A surface that mixes grease and charge sets a binder two tasks: it has to cover the hydrophobic side chains closely, and it has to leave the polar ones with water or a new partner. That is the problem posed by this largely helical site on a DUF86 domain-containing protein from Cyanobacteriota, where leucines, isoleucines and aromatic rings lie among glutamates and serines.

The target sequence, which may be one domain of the protein: MILSEGNLLIHWFMDAIHQVIRSNYALLADAIQAELMFLSTLSELIEDPTFRESIAEVIYSLGELSDTIDLQRRYLRSR

The starting minibinder, 67 residues long: MSEEERKEILKEKLIKLMEKRVKVLKELVKIFESLEDADSPKGKVIIAGFNFFIDMNKFYKELLEAS

This is the structural model for those sequences.
Amino acid sequence: MILSEGNLLIHWFMDAIHQVIRSNYALLADAIQAELMFLSTLSELIEDPTFRESIAEVIYSLGELSDTIDLQRRYLRSR
Amino acid sequence: MSEEERKEILKEKLIKLMEKRVKVLKELVKIFESLEDADSPKGKVIIAGFNFFIDMNKFYKELLEAS
Repeated sequence: MILSEGNLLIHWFMDAIHQVIRSNYALLADAIQAELMFLSTLSELIEDPTFRESIAEVIYSLGELSDTIDLQRRYLRSR
Repeated sequence: MSEEERKEILKEKLIKLMEKRVKVLKELVKIFESLEDADSPKGKVIIAGFNFFIDMNKFYKELLEAS
């Protein structure tokens, strides 16, 4: 279930992200913030060091993406 | 930096995020399969994690289809 659905999700998610980047940075930023909050909670609840390290890598990448989107939104609003 | 370059950087970061998210999902499956009791509090947290990732993917998909 999850592994097979994971492959389909990756494909659909990548296509979806390309469209959001073109259309609506604000909604993407909101979705990223929700994911950051959930991942932090999940990392606290699941006490597995390997899992926590993998979560930390995702959280770091989400933070970088969020910063990049925030800069883009400021650029577009200032035009 | 041009607008096209900014978009490409965003796409690259999103792709790397997806790869790391798949890694997290694989670890979550391994932890779930190792549980002695899937109805335990830990098992319920893991199921909530699966459901959250599904809901987030549905949210992203619906957002993009509306634009």

Nothing here is measured in a lab: the structures are predicted, and each effect is judged from the modelled interface. Every variant is compared with its parent, the best design so far, and every mutation is in the binder. The starting design has no reliably predicted placement on the target, so its contacts are unknown.

## G49I

This mutation puts a branched hydrocarbon in place of Gly49, in the binder's second helix. The variant comes out behind in the prediction. Its placement is also uncertain, leaving no contacts to explain why.

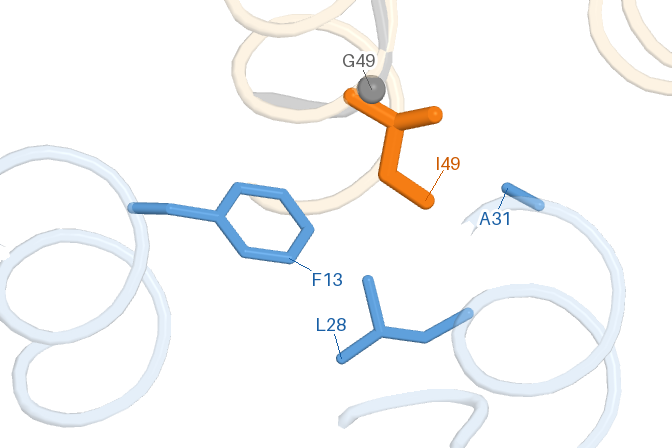
G49I near target Phe13, Leu28 and Ala31, with the old binder laid onto the new pose, the old side chain in gray, the new one in orange and target residues in blue. Throughout, dashed lines are the polar contacts of just the one model drawn; the discussion ignores those that don't recur across predictions.

## E65Q

Glu65, near the end of the second helix, trades its acid for an amide of similar size. The mutation is predicted to be harmful. The binder still has no settled position, and the cause is unclear.

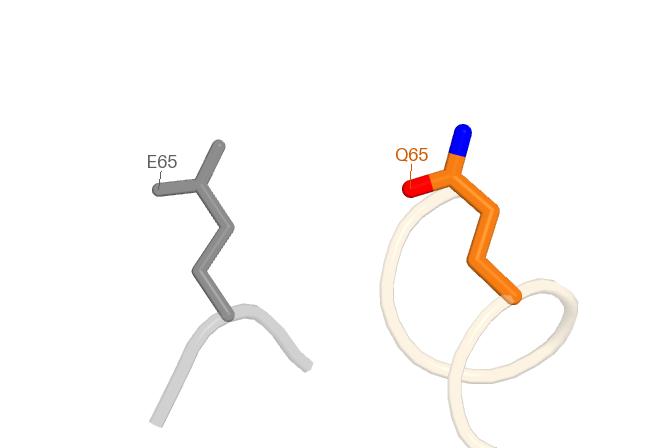
E65Q, with no target residue close enough to draw.

## L14M

In the first helix, Leu14 becomes methionine, which is also hydrophobic but unbranched and more flexible. The modelled interface deteriorates, and no dependable contacts emerge to suggest a reason.

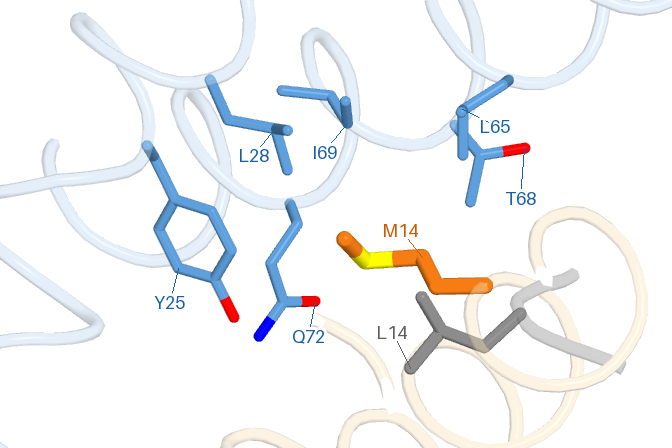
L14M with target residues including Tyr25, Leu28 and Leu65.

## F52Y

Adding a hydroxyl to Phe52, in the second helix, is predicted to be neutral, and the parent stays. Tyr52 does lie against target Glu35 and Phe38, with a hydrogen bond to the glutamate, but these plausible contacts bring no overall gain.

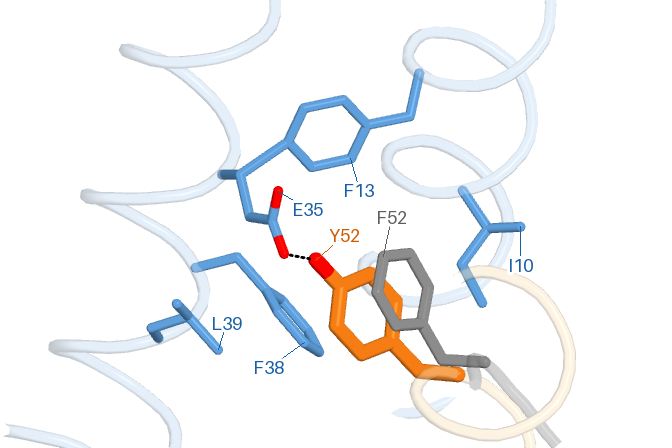
F52Y with target residues including Glu35, Phe38 and Leu39.

## E65K

Here the charge of binder Glu65 is reversed. The prediction is essentially unchanged, and the placement remains unresolved. Since lysine is tolerated, loss of the negative charge alone is unlikely to explain the glutamine result.

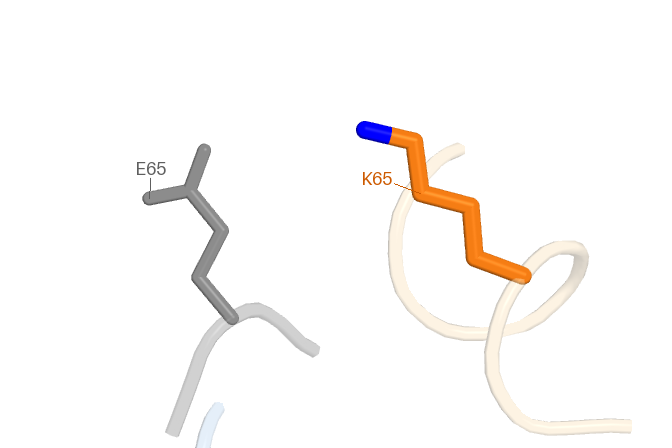
E65K, with no target residue near enough to be shown.

## K20F

Lys20, in the first helix, exchanges a flexible, charged chain for an aromatic ring. This is computed to be unfavorable. The model cannot place the variant with confidence, so what the ring meets is unknown.

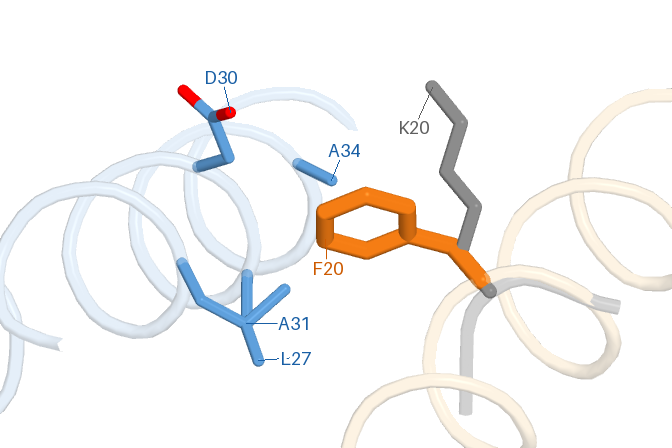
K20F with target Leu27, Asp30, Ala31 and Ala34.

## V45G

Stripping the side chain from Val45, in the second helix, is predicted to be deleterious. Glycine tends to loosen helices, which may contribute, though there are no trustworthy contacts to go on.

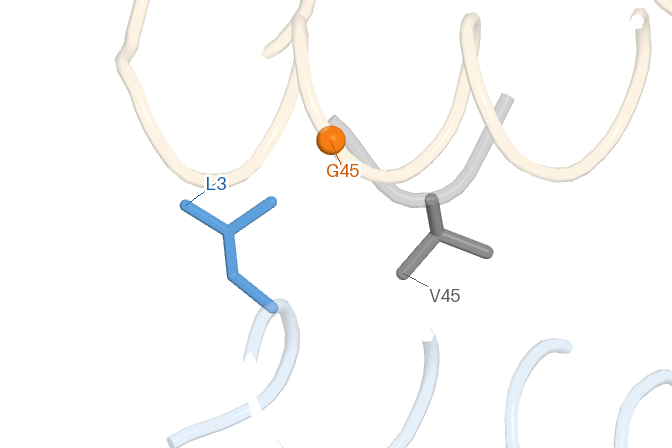
V45G with target Leu3.

## R21N

Arg21, in the first helix, has no established partner and becomes the much shorter, uncharged asparagine. The variant comes out far ahead in the prediction and is the new parent.

The binder now has a defined position, with Asn21 hydrogen bonding to target Glu35. Arginine might seem the natural match for a glutamate, but a partner also has to fit. A short amide can probably reach this carboxylate in a space too tight for a long side chain.

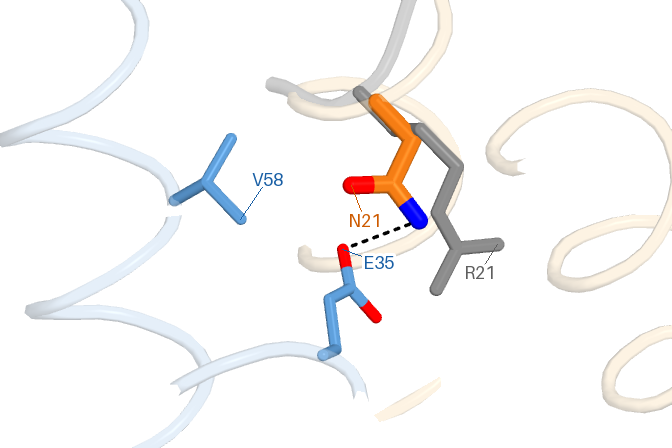
R21N with target Glu35 and Val58.

## L17Y

Binder Leu17 rests against target Ser61 and Leu62 and shares a backbone hydrogen bond with the serine. Changing it to tyrosine is predicted to be severely harmful. The defined placement is lost, which suggests that this spot has room for a leucine but not for a long, rigid ring with a polar tip.

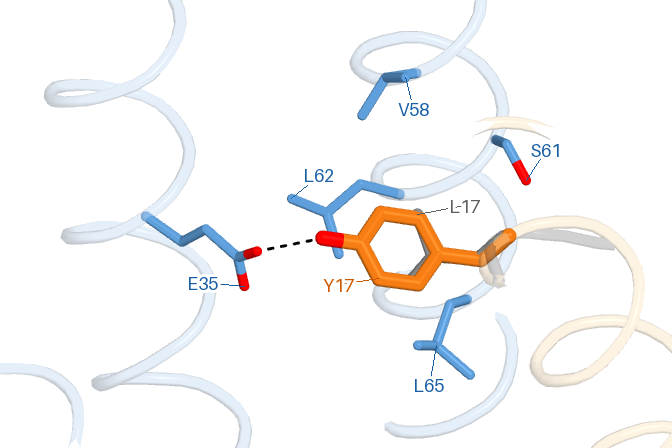
L17Y with target residues including Ser61, Leu62 and Leu65.

## E62W

Glu62, in the binder's second helix, makes no consistent contact with the target. With tryptophan there, the modelled interface deteriorates sharply, and the binder's position becomes uncertain again. The contacts do not explain this, but evidently a residue without a partner is not always free to change.

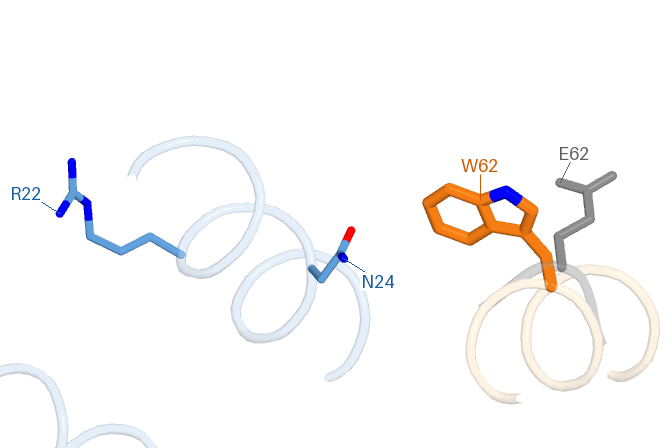
E62W with target Arg22 and Asn24.

## V45F

Binder Val45 touches target Leu45. Enlarging it to phenylalanine is predicted to be harmless, with no real gain, so valine stays.

The ring reaches target Phe38, Thr41 and Leu42 as well as Leu45. Nearby, binder Ile31 moves from target Asp48 to Ile46, and binder Glu27 meets target Phe51. This patch seems to accept extra bulk without rewarding it.

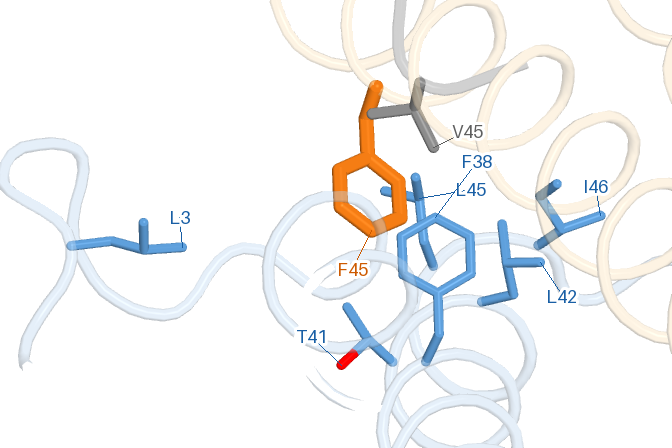
V45F with target residues including Phe38, Thr41, Leu42 and Leu45.

## L14M with Asn21 present

In the current parent, binder Leu14 only grazes target Leu28 and Leu65. This time methionine is predicted to be neutral, and it is not kept.

Met14 sits more fully against both leucines, and binder Glu27 picks up target Phe51, to no net effect. The same mutation was unfavorable in the starting design, so its predicted effect depends on the background.

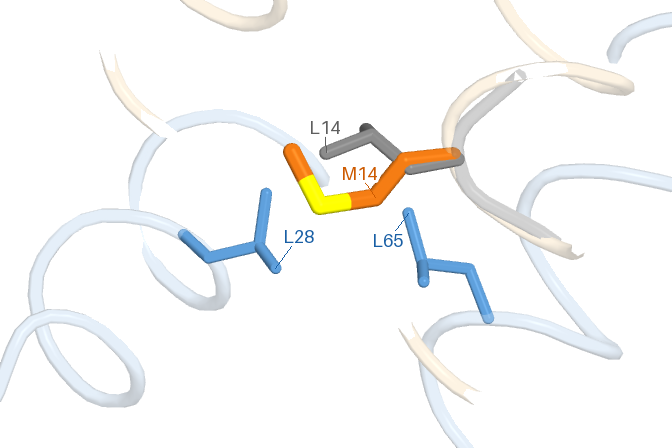
L14M with target Leu28 and Leu65.

## L10I

Leu10, in the first helix, lies against target Tyr25 and Thr68. Swapping it for its isomer isoleucine is predicted to be strongly beneficial, and the parent now carries L10I/R21N.

Ile10 keeps both contacts and adds target Ile69 and Gln72. Binder Leu14 settles against target Leu28, while binder Leu17 and Lys20 lose touch with target Ser61 and Val58, respectively. With size and hydrophobicity unchanged, the likely cause is shape: branching nearer the backbone seems to suit this patch.

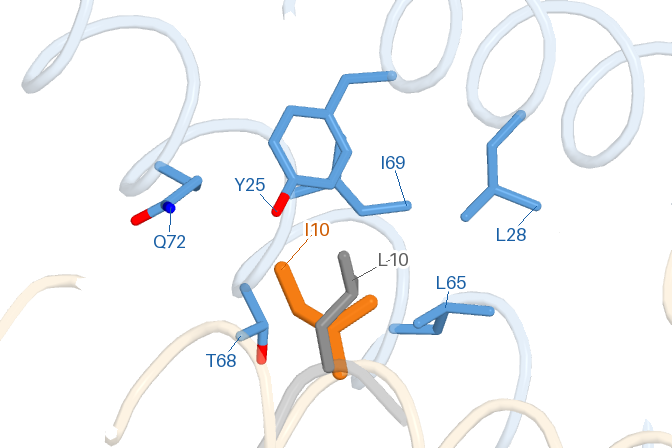
L10I with target residues including Tyr25, Thr68, Ile69 and Gln72.

## F52H

Binder Phe52 now contacts target Glu35 and Phe38. Histidine, a smaller and more polar ring, comes out behind in the prediction.

His52 keeps both neighbors and hydrogen bonds to Glu35. The first helix gains some contacts but loses two salt bridges, from binder Glu3 to target Arg79 and from binder Lys13 to target Glu64. Neither tyrosine nor histidine gets a net benefit from bonding to Glu35, so the six-carbon ring, which tyrosine retains, may matter more here.

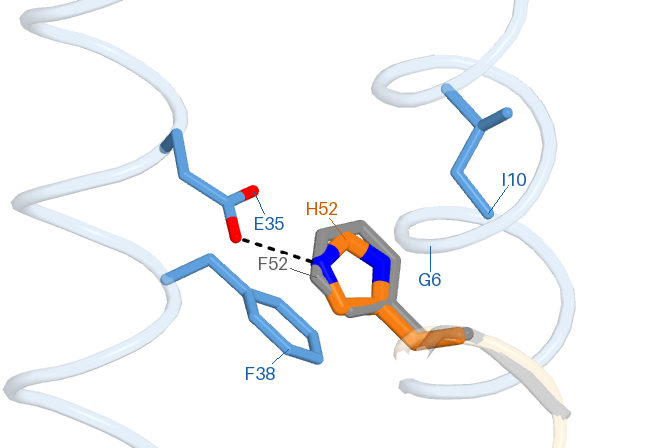
F52H with target residues including Glu35 and Phe38.

## F59Y

Phe59, in the second helix, covers target Leu27 and Ala31. Giving it a hydroxyl is computed to be highly unfavorable.

Tyr59 holds on to Ala31 but loses Leu27. Binder Tyr60 also leaves target Ala31, and binder Leu14 leaves target Leu28. The hydroxyl probably finds neither room nor a partner on this nonpolar patch, and so displaces the ring and its neighbors.

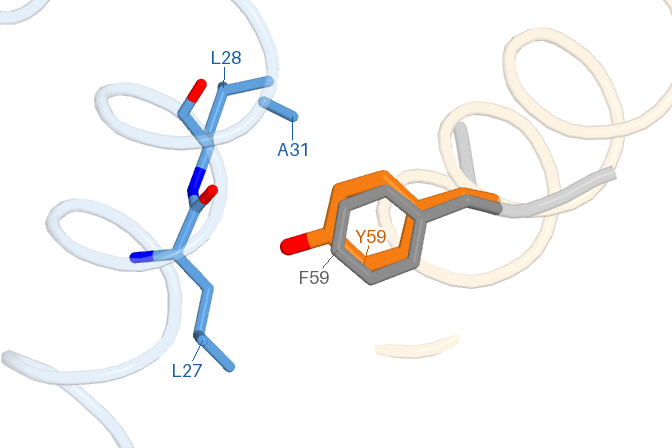
F59Y with target Leu27, Leu28 and Ala31.

## V24A

Val24, in the first helix, sits against target Phe51, Ser54 and Ile55. When it is trimmed to alanine, the modelled interface improves, making L10I/R21N/V24A the parent.

Ala24 only brushes those residues and Val58. Elsewhere, binder Leu17 regains target Ser61, Lys20 regains target Val58, and Met56 meets target Glu35, although a few other contacts are lost. The smaller side chain may let the helix seat better, and alanine also favors helix formation more than valine does.

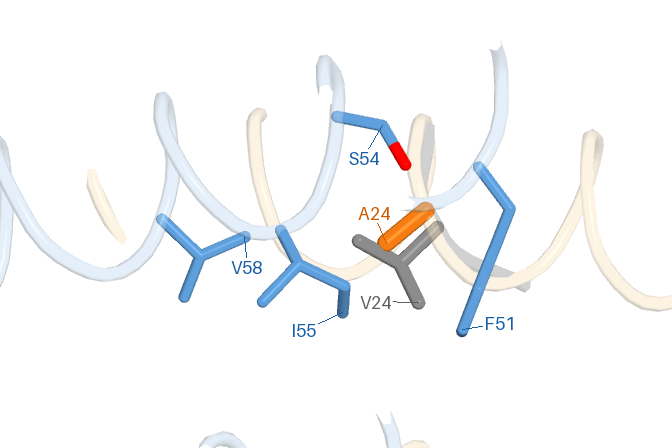
V24A with target Phe51, Ser54, Ile55 and Val58.

## F53H

Binder Phe53, in the second helix, leans on target Leu39 and Leu42. The histidine variant falls far behind in the prediction.

His53 makes only glancing contact with those leucines and Ile55, and binder Phe59 loses target Leu27. A small polar ring is probably a poor cover for hydrocarbon side chains, which offer its nitrogens no hydrogen bonds.

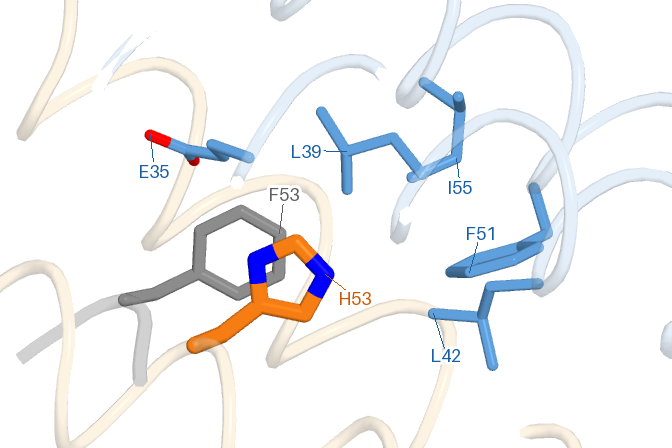
F53H with target residues including Leu39, Leu42 and Ile55.

## F53I

The same phenylalanine, spanning target Leu39 and Leu42, is replaced by the nonpolar isoleucine. This is predicted to be deleterious, though less so than histidine.

Ile53 touches Leu39 but misses Leu42. Together, the two variants suggest that the position needs both hydrophobicity and the reach of a large ring.

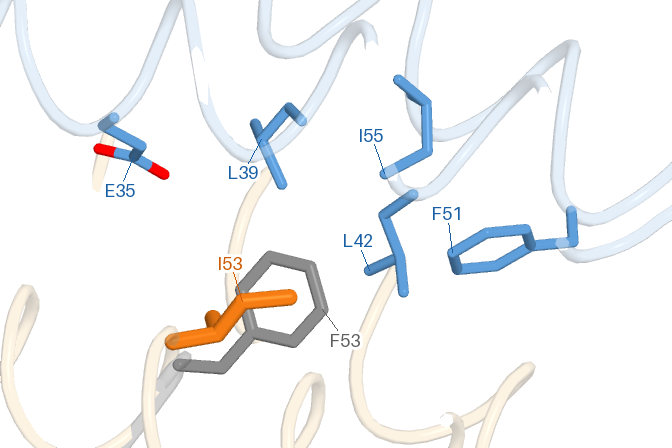
F53I with target residues including Leu39 and Leu42.

## K42L

Lys42, near the start of the second helix, has no lasting contact with the target. Leucine in its place is computed to be unfavorable, and the parent is retained.

Leu42 only skims target Leu45 and Ile46, while binder Leu14 regains target Leu28. These contacts give no clear reason for the decline, though the swap may leave a greasy side chain mostly in water.

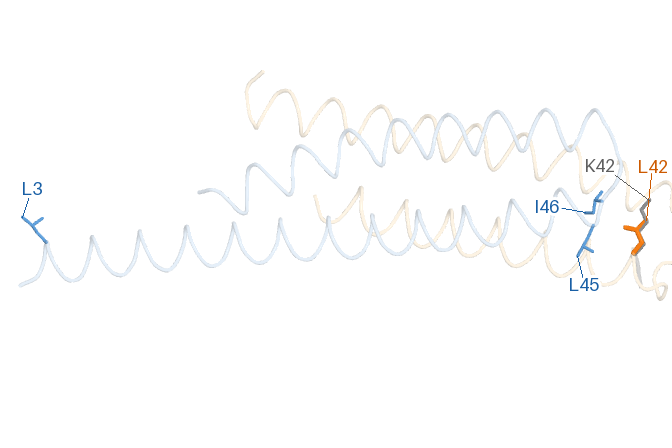
K42L with target Leu3, Leu45 and Ile46.

## What this target wants

The best design overall is L10I/R21N/V24A, which comes out far ahead of the start and has a confidently predicted interface.

Its sequence: MSEEERKEIIKEKLIKLMEKNVKALKELVKIFESLEDADSPKGKVIIAGFNFFIDMNKFYKELLEAS

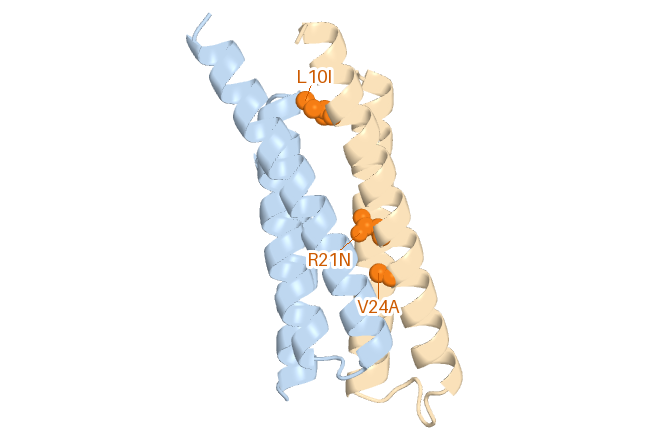
The final complex, with the target in pale blue, the binder in pale orange and the side chains that differ from the start as orange spheres.

Along the binder's first helix, the predictions favor compact, well-fitted side chains. Position 10 does best with isoleucine against target Tyr25, Thr68, Ile69 and Gln72, and position 17 with leucine against target Ser61 and Leu62. They also favor a short hydrogen bond donor at 21 for target Glu35, and a small residue at 24, facing target Phe51, Ser54 and Ile55.

On the second helix they favor phenylalanine: at 52 against target Glu35 and Phe38, at 53 across target Leu39 and Leu42, and at 59 over target Leu27 and Ala31. Binder Met56, Tyr60 and Leu63 extend this face, with Tyr60 giving Glu35 another hydrogen bond. Salt bridges join binder Glu3 to target Arg79, and binder Lys20 and Lys23 to target Glu57. These supporting contacts appear in the final model but are not tested individually.

The predictions argue against tyrosine at binder positions 17 and 59, histidine at 52 and 53, isoleucine at 53, and hydrophobic replacements for the charged residues at 42 and 62. Extra contacts at 14 and 45 bring no computed gain. What this site appears to reward is the shape that lets both helices seat together, even when that means a smaller side chain.